# Shaping a minibinder against a FliN-like domain

The chemical problem at this site is to cover greasy side chains while accommodating the charges beside them. The target, a flagellar motor switch protein FliN-like C-terminal domain-containing protein from Candidatus Curtissbacteria, presents nonpolar helical surfaces, several acidic residues and a short strand with backbone groups available for hydrogen bonding.

Target sequence: MVGKDREDFASGLEGMVRERTGAELADVRALTELDVTELIRDLDVTTNTLLQIERIPKEMRSQDVKGQHLFNCGKVTVLNSVLTLLGQEKVVQAITRRAEAIREDRRREPAVSNF

Starting minibinder: MSISLSDLSPEDKDILIRLLIELIKEMDEAASLMPASRKGEYEFHAEEFKTLLKKVAEIKGIDAEEALKEYERLA

Here is the predicted structure of the unmutated complex.
């Protein structure tokens, strides 16, 4: 039953603490919050890495490239699901559509594609 | 942009834990194919997701280490 009294007291105290120790409150929130920007950047980088690997014919891929391919395929799959679960489906779709557009351009004129 | 992990439903936290365990497993499998010069890079990325798993597990009140062991048994 202390939740309501705690909220009223905590609100007033939080305001005073925020003014004096704002960085400390940000640190507490960092313990319980997830910055999805980093995950979105990871998806974007991973997707672009896959696009680069796809330029290499399968028969020309070294063991290192094969490992990178496996790693990034798995990472994209899970990051898509994680970010969708976290309400970021529009960003996921935008990254996916951009990658598919690049793949489509390569199918039409592969000699024009750049790394 | 920040999302509060505490605001996820219990079901969504369970799904997130399963997805993170699967990702960690796939990253560990992929790392076995890497030359030694790259293993540190992949281990660093795996630690990033293990840290997230621990955060979600702690919020749910479960042991992240036990969750990883349970998934490893299924592998």
């Amino acid at each position: 039953m202390v939740g309501k009294d705690r909220e009223d007291f905590a609100s007033g105290l939080e305001g005073m603490v925020r003014e004096r120790t704002g960085a400390e409150l940000a640190d507490v929130r960092a313990l319980t919050e997830l910055d999805v920007t980093e995950l979105i950047r990871d998806l974007d980088v991973t997707t672009n890495t896959l696009l680069q690997i796809e330029r290499i014919p399968k028969e020309m891929r070294s063991q290192d490239v094969k490992g990178q391919h496996l790693f990034n395929c798995g990472k994209v799959t899970v990051l898509n699901s994680v970010l969708t679960l976290l309400g970021q489906e529009k960003v996921v779709q935008a990254i996916t559509r951009r990658a598919e557009a690049i793949r489509e351009d390569r199918r039409r004129e592969p000699a024009v594609s750049n790394f | 942009m920040s999302i509060s992990l505490s605001d996820l439903s219990p079901e969504d936290k369970d799904i997130l834990i399963r997805l993170l365990i699967e990702l960690i497993k796939e990253m560990d499998e992929a790392a076995s194919l890497m030359p030694a010069s790259r293993k540190g890079e992949y281990e660093f990325h795996a630690e990033e997701f293990k840290t997230l798993l621990k955060k979600v597990a702690e919020i749910k009140g479960i042991d992240a280490e036990e969750a990883l062991k349970e998934y490893e048994r299924l592998a």

In the 75-residue starting design, an N-terminal strand paired with the target's strand, and two helices lay against the target's helices. All structures and binding effects here were computed, and none has been tested experimentally. Each design was compared with the parent sequence, meaning the best one up to that point.

## I3L, S4Y and A30V

Together, I3L, S4Y and A30V were predicted to diminish binding. In the parent, binder Ile3 had paired with the backbone of target Leu34 and rested against Val36 and Leu86. Binder Ser4 had only grazed the target, while Ala30 in the first helix met target Leu70 and Phe71. The variant had no reliable placement, so the cause remained unclear.

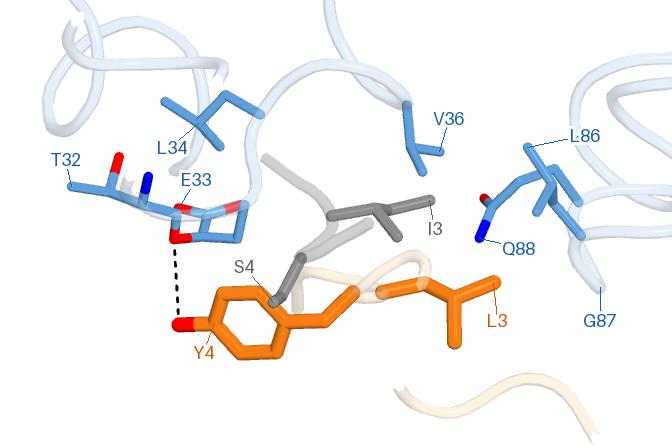
I3L and S4Y near target Thr32, Glu33, Leu34 and Val36, with old side chains gray, new ones orange and target residues blue. Dashes in these pictures mark polar contacts in a single prediction; a bond that most other predictions lack is treated as absent in the text.

## S2K and S4N

Computed binding went up with S2K and S4N. In the binder's strand, Ser2 had simply touched target Glu33, whereas Lys2 formed a salt bridge with it and also reached Asp35. Binder Asn4 hydrogen-bonded to target Thr32 and the backbone of Arg29, and binder Asp7 gained a salt bridge to that arginine. Both longer side chains plausibly suited this polar edge, though neither was tested alone. The pair was carried forward.

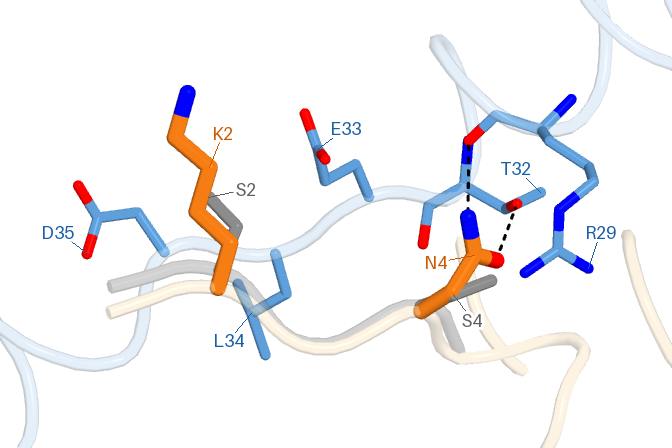
S2K and S4N beside target Arg29, Thr32, Glu33 and Asp35, with the old binder overlaid on the new pose.

## L19N

L19N made the modelled interaction weaker. Leu19, in the binder's first helix, had sat against target Ser81 and Val82, and asparagine made only glancing contact there. A polar amide was probably a poor cover for this largely nonpolar surface.

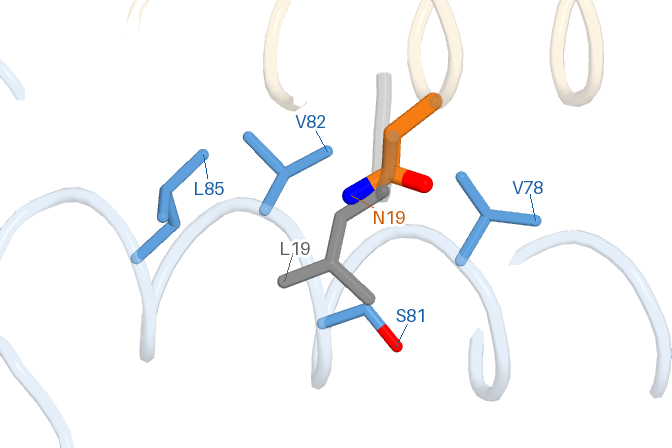
L19N opposite target Val78, Ser81, Val82 and Leu85.

## S6Q, E48K and K55Q

S6Q, E48K and K55Q left computed binding about the same. In the binder's second helix, Lys48 turned a like-charge encounter with target Asp42 into a salt bridge, and Gln55 kept the hydrogen bonds to the backbone of target Leu31 and Glu33. However, binder Gln6 lacked serine's hydrogen bond to target Arg29, and binder Lys2 lost its salt bridge. Gains and losses may have cancelled, and the parent sequence was retained.

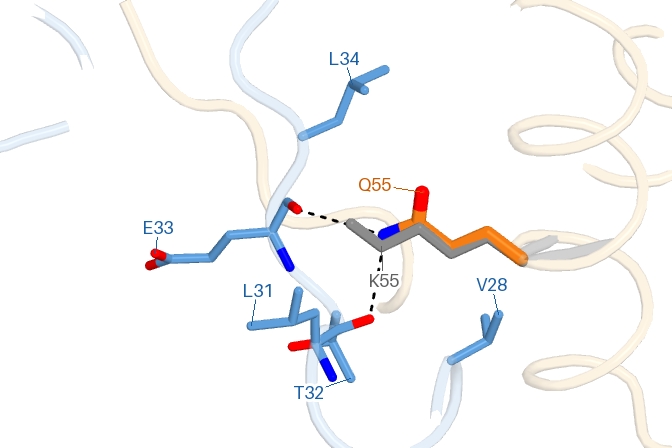
K55Q near target Leu31, Thr32 and Glu33, with the old binder overlaid on the new pose.

## L8A and L33Y

The design with L8A and L33Y was predicted to bind much more weakly, and its position on the target was uncertain. Binder Leu8, in the loop after the strand, had touched target Leu86, while binder Leu33 lay against target Gly67. Lost nonpolar cover or a crowded tyrosine could have been responsible.

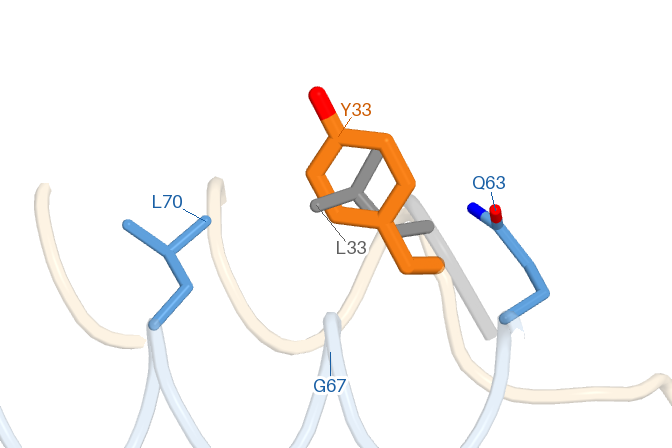
L33Y near target Gln63, Gly67 and Leu70, with the variant overlaid on the earlier pose.

## M1S

On its own, M1S was predicted to boost binding. The binder's first residue gave up its packing against target Val36 but kept its backbone hydrogen bonds to Val36 and Thr37. This suggested that the main chain was what mattered here, although the contacts did not explain the gain. Ser1 joined the parent sequence.

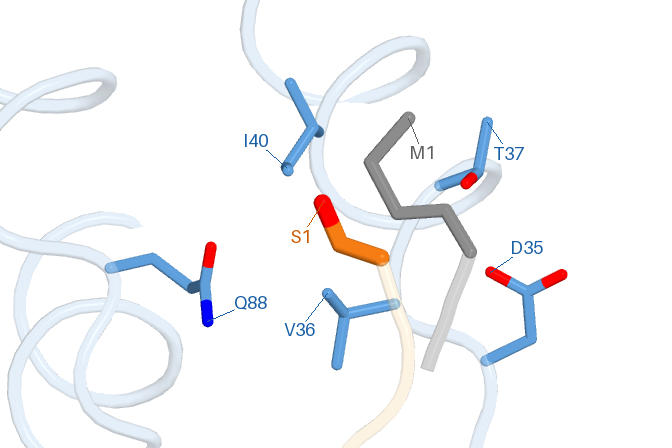
M1S beside target Asp35, Val36 and Thr37.

## D12S, M34T and R38E

Computed binding fell sharply with D12S, M34T and R38E, and no dependable pose emerged. Binder Asp12 had rested on target Leu85. In the loop between the binder's helices, Met34 had covered target Gly67 and Gln68, and Arg38 had formed a salt bridge with target Asp64. The charge reversal could have introduced repulsion, but its effect was not isolated.

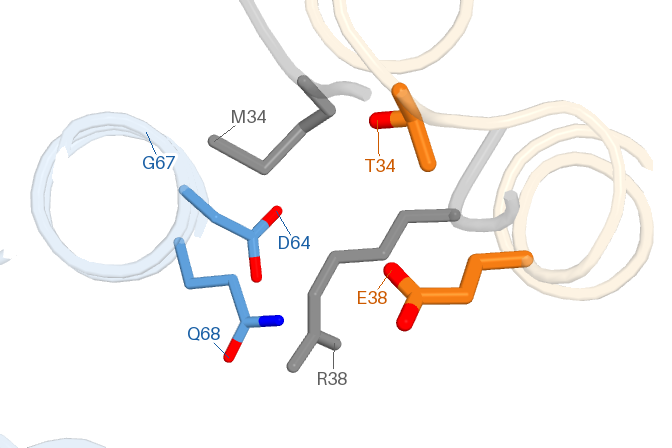
R38E and M34T near target Asp64, Gly67 and Gln68.

## S9P and L19E

With S9P and L19E, the modelled interaction became far weaker. Binder position 9 made no lasting contact before or after. Binder Glu19 only brushed the surface around target Val82 that leucine had covered, and binder Leu16 lost contact with target Leu85. As with L19N, polarity at position 19 was a likely liability, though the proline may also have disturbed its loop.

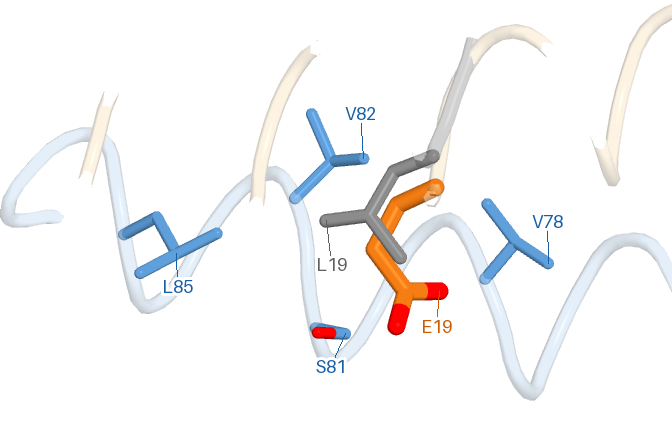
L19E opposite target Val78, Ser81, Val82 and Leu85.

## P35K

P35K was predicted to diminish binding. Binder Pro35 had only skimmed target Asp64, and lysine found no stable partner despite that acid. The binder also adopted a different pose, so proline's role may have been to shape the loop between the helices.

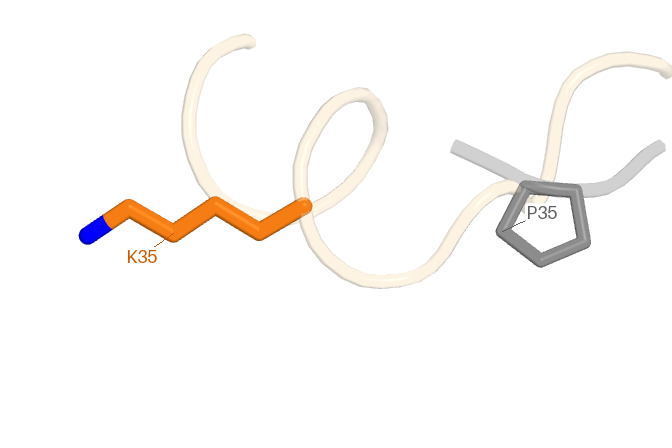
P35K with the old binder overlaid on the new pose and no target residue close enough to draw.

## K2R, L33F and F49I

Computed binding went down with K2R, L33F and F49I. Binder Arg2 preserved the salt bridge to target Glu33, and binder Phe33 made fuller contact with target Leu70. The clear loss was in the binder's second helix, where Phe49 had reached target Leu39, Lys75 and Leu79 but isoleucine held none of them. The shorter side chain probably could not span that gap.

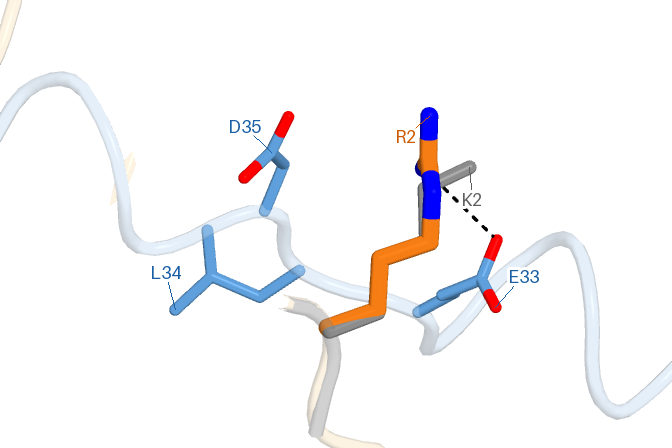
K2R beside target Glu33, Leu34 and Asp35.

## L8E, I15F and E48S

L8E, I15F and E48S were predicted to diminish binding greatly, leaving no trustworthy pose. Serine removed binder Glu48's charge from beside target Asp42. However, binder Glu8 put a charge where leucine had grazed target Leu85 and Leu86, and Phe15 added bulk where isoleucine had met target Leu85. Either might have outweighed any electrostatic relief.

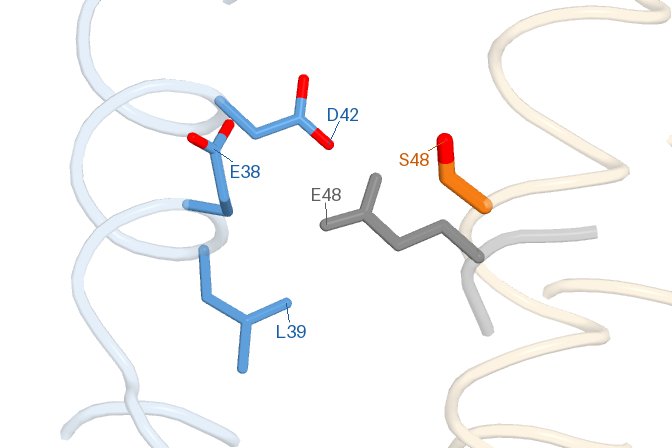
E48S near target Glu38, Leu39 and Asp42, with the variant overlaid on the earlier pose.

## S1T, D7A and K60H

The combination of S1T, D7A and K60H was predicted to bind more weakly. Binder Thr1 added contacts with target Asp35 and Val36, and binder position 60 stayed off the interface. Ala7 could not make aspartate's salt bridge to target Arg29, and binder Asn4 lost its hydrogen bonds to target Arg29 and Thr32. Unravelling of this polar network was the likeliest explanation.

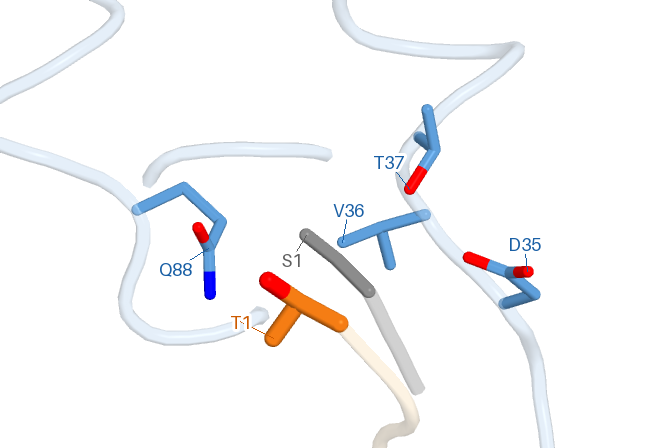
S1T beside target Asp35, Val36 and Thr37.

## D12P, F49L and K55E

The modelled interaction got much weaker with D12P, F49L and K55E, and the binder could not be placed with confidence. Proline may have distorted the binder's first helix, where Asp12 had met target Leu85. Leucine removed the aromatic ring that had reached target Leu39 and Leu79, and Glu55 replaced a lysine that had hydrogen-bonded to target Glu33's backbone. Any of the three could have contributed.

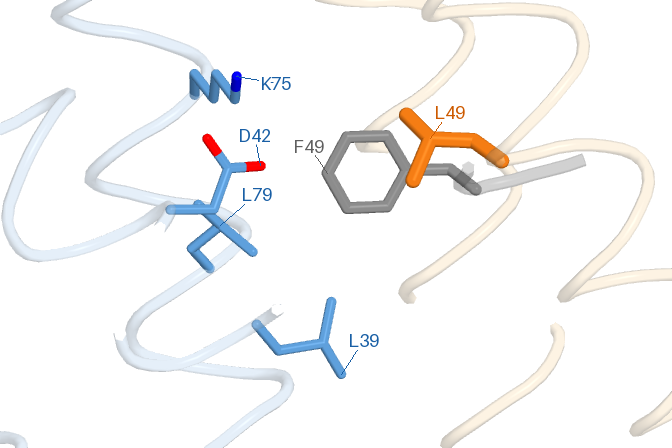
F49L near target Leu39, Asp42, Lys75 and Leu79, with the variant overlaid on the earlier pose.

## M34I and Y42H

M34I and Y42H raised computed binding. Where methionine had touched target Gly67 and Gln68, binder Ile34 packed against target Phe71, a contact that binder His42 also inherited from tyrosine. The binder's first helix gained contacts with target Gly67, Lys75 and Val78. A better fit around the phenylalanine may have outweighed the loss of binder Arg38's salt bridge to target Asp64. Both mutations were kept.

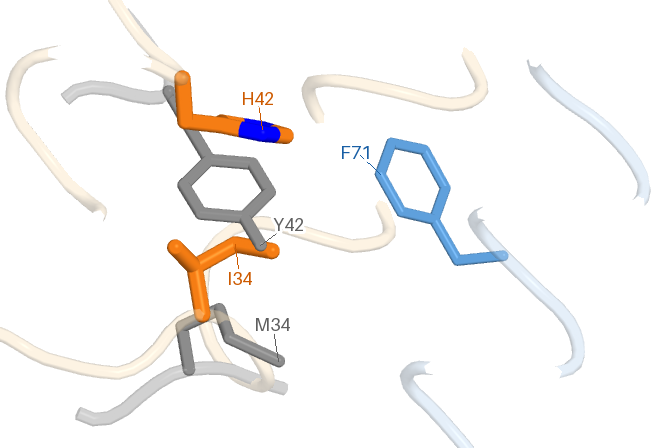
M34I and Y42H around target Phe71, with the old binder overlaid on the new pose.

## L19V, F49Y and K69A

The design carrying L19V, F49Y and K69A was predicted to bind more tightly. Binder Tyr49 still packed against target Leu39 and Leu79, and it gained a hydrogen bond to target Asp42 as binder His45 lost one. Binder Glu48 no longer sat charge to charge with target Glu38 and Asp42. Binder Val19 touched fewer residues than leucine but still covered target Val82, and position 69 remained off the interface. Tyrosine seemed well matched to a greasy patch with an acidic rim, but was not tested alone. All three mutations entered the parent sequence.

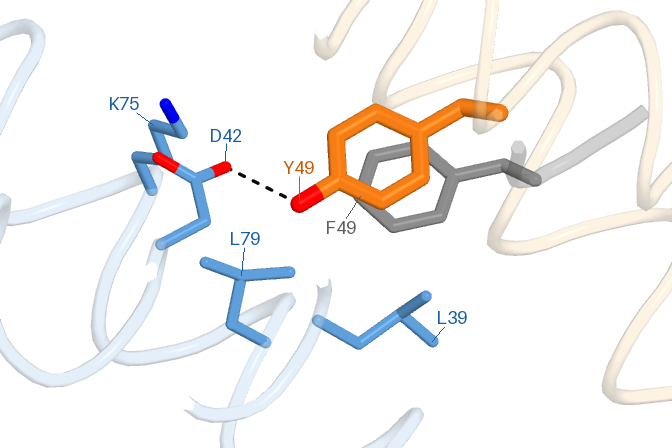
F49Y among target Leu39, Asp42, Lys75 and Leu79.

## L16I, E29A and E70R

L16I, E29A and E70R sent computed binding steeply down. Binder Leu16 had bridged target Val82 and Leu85, whereas isoleucine reached only Leu85, and binder Asn4 lost its contacts with target Arg29. Binder positions 29 and 70 had no lasting target contacts. Branching nearer the backbone may have unsettled the first helix, although the contacts did not fully explain so large a drop.

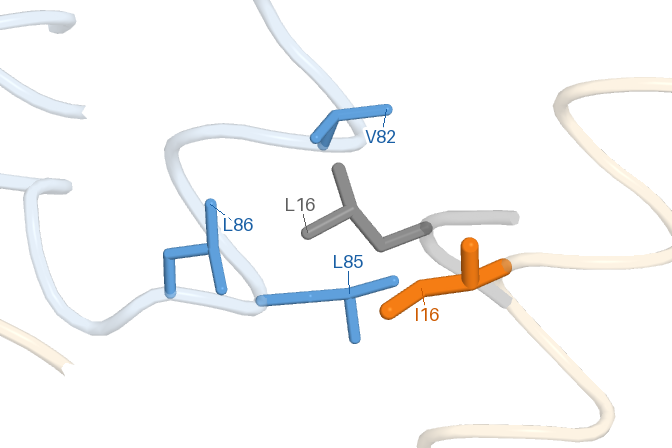
L16I near target Val82, Leu85 and Leu86.

## I15Q

I15Q made essentially no difference to computed binding. Binder Gln15 lay against target Leu85 as isoleucine had, presumably through its methylene groups. This position appeared to tolerate polarity, and the parent sequence stayed unchanged.

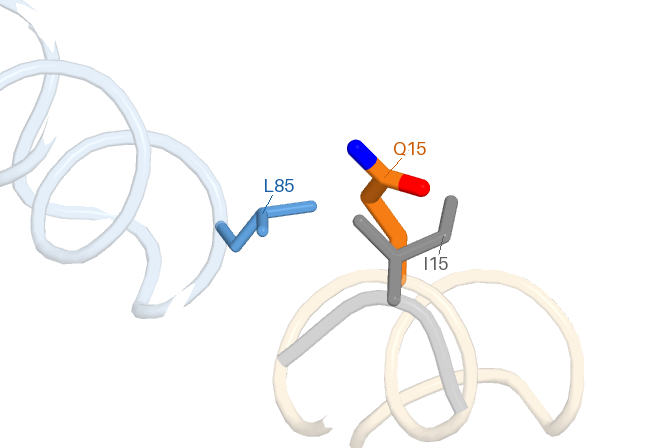
I15Q beside target Leu85.

## The best design

The best design carried M1S, S2K, S4N, L19V, M34I, Y42H, F49Y and K69A. It was predicted to bind far more tightly than the starting design, with a confidently modelled interface.

Final sequence: SKINLSDLSPEDKDILIRVLIELIKEMDEAASLIPASRKGEHEFHAEEYKTLLKKVAEIKGIDAEEALAEYERLA

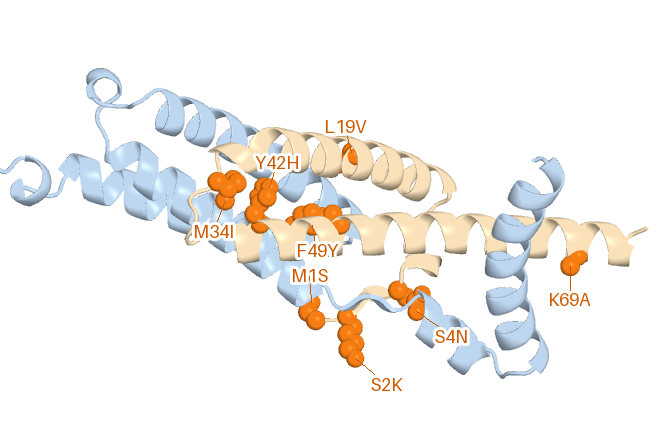
The final complex, with the target pale blue, the binder pale orange and side chains that differ from the start as orange spheres.

## What this target wants from a binder

The predictions favored backbone pairing from binder positions 1, 3 and 5 to target Val36, Leu34 and Thr32. Around that strand they favored a small serine at position 1, a positive charge at 2 for target Glu33, and Asn4 and Asp7 to hold target Arg29.

Along the helices, the models favored nonpolar cover, with binder Leu16 and Val19 over target Val82 and binder Met27, Ala30 and Ile34, joined by His42, around target Phe71. Position 49 did best with an aromatic ring, particularly a tyrosine that reached target Leu39, Leu79 and Asp42.

The predictions argued against polar residues at binder position 19 and against trading Pro35 for lysine. Less certainly, because these mutations came in groups, they disfavored aliphatic residues at 49, isoleucine at 16 and the removal of Leu8 or Asp7.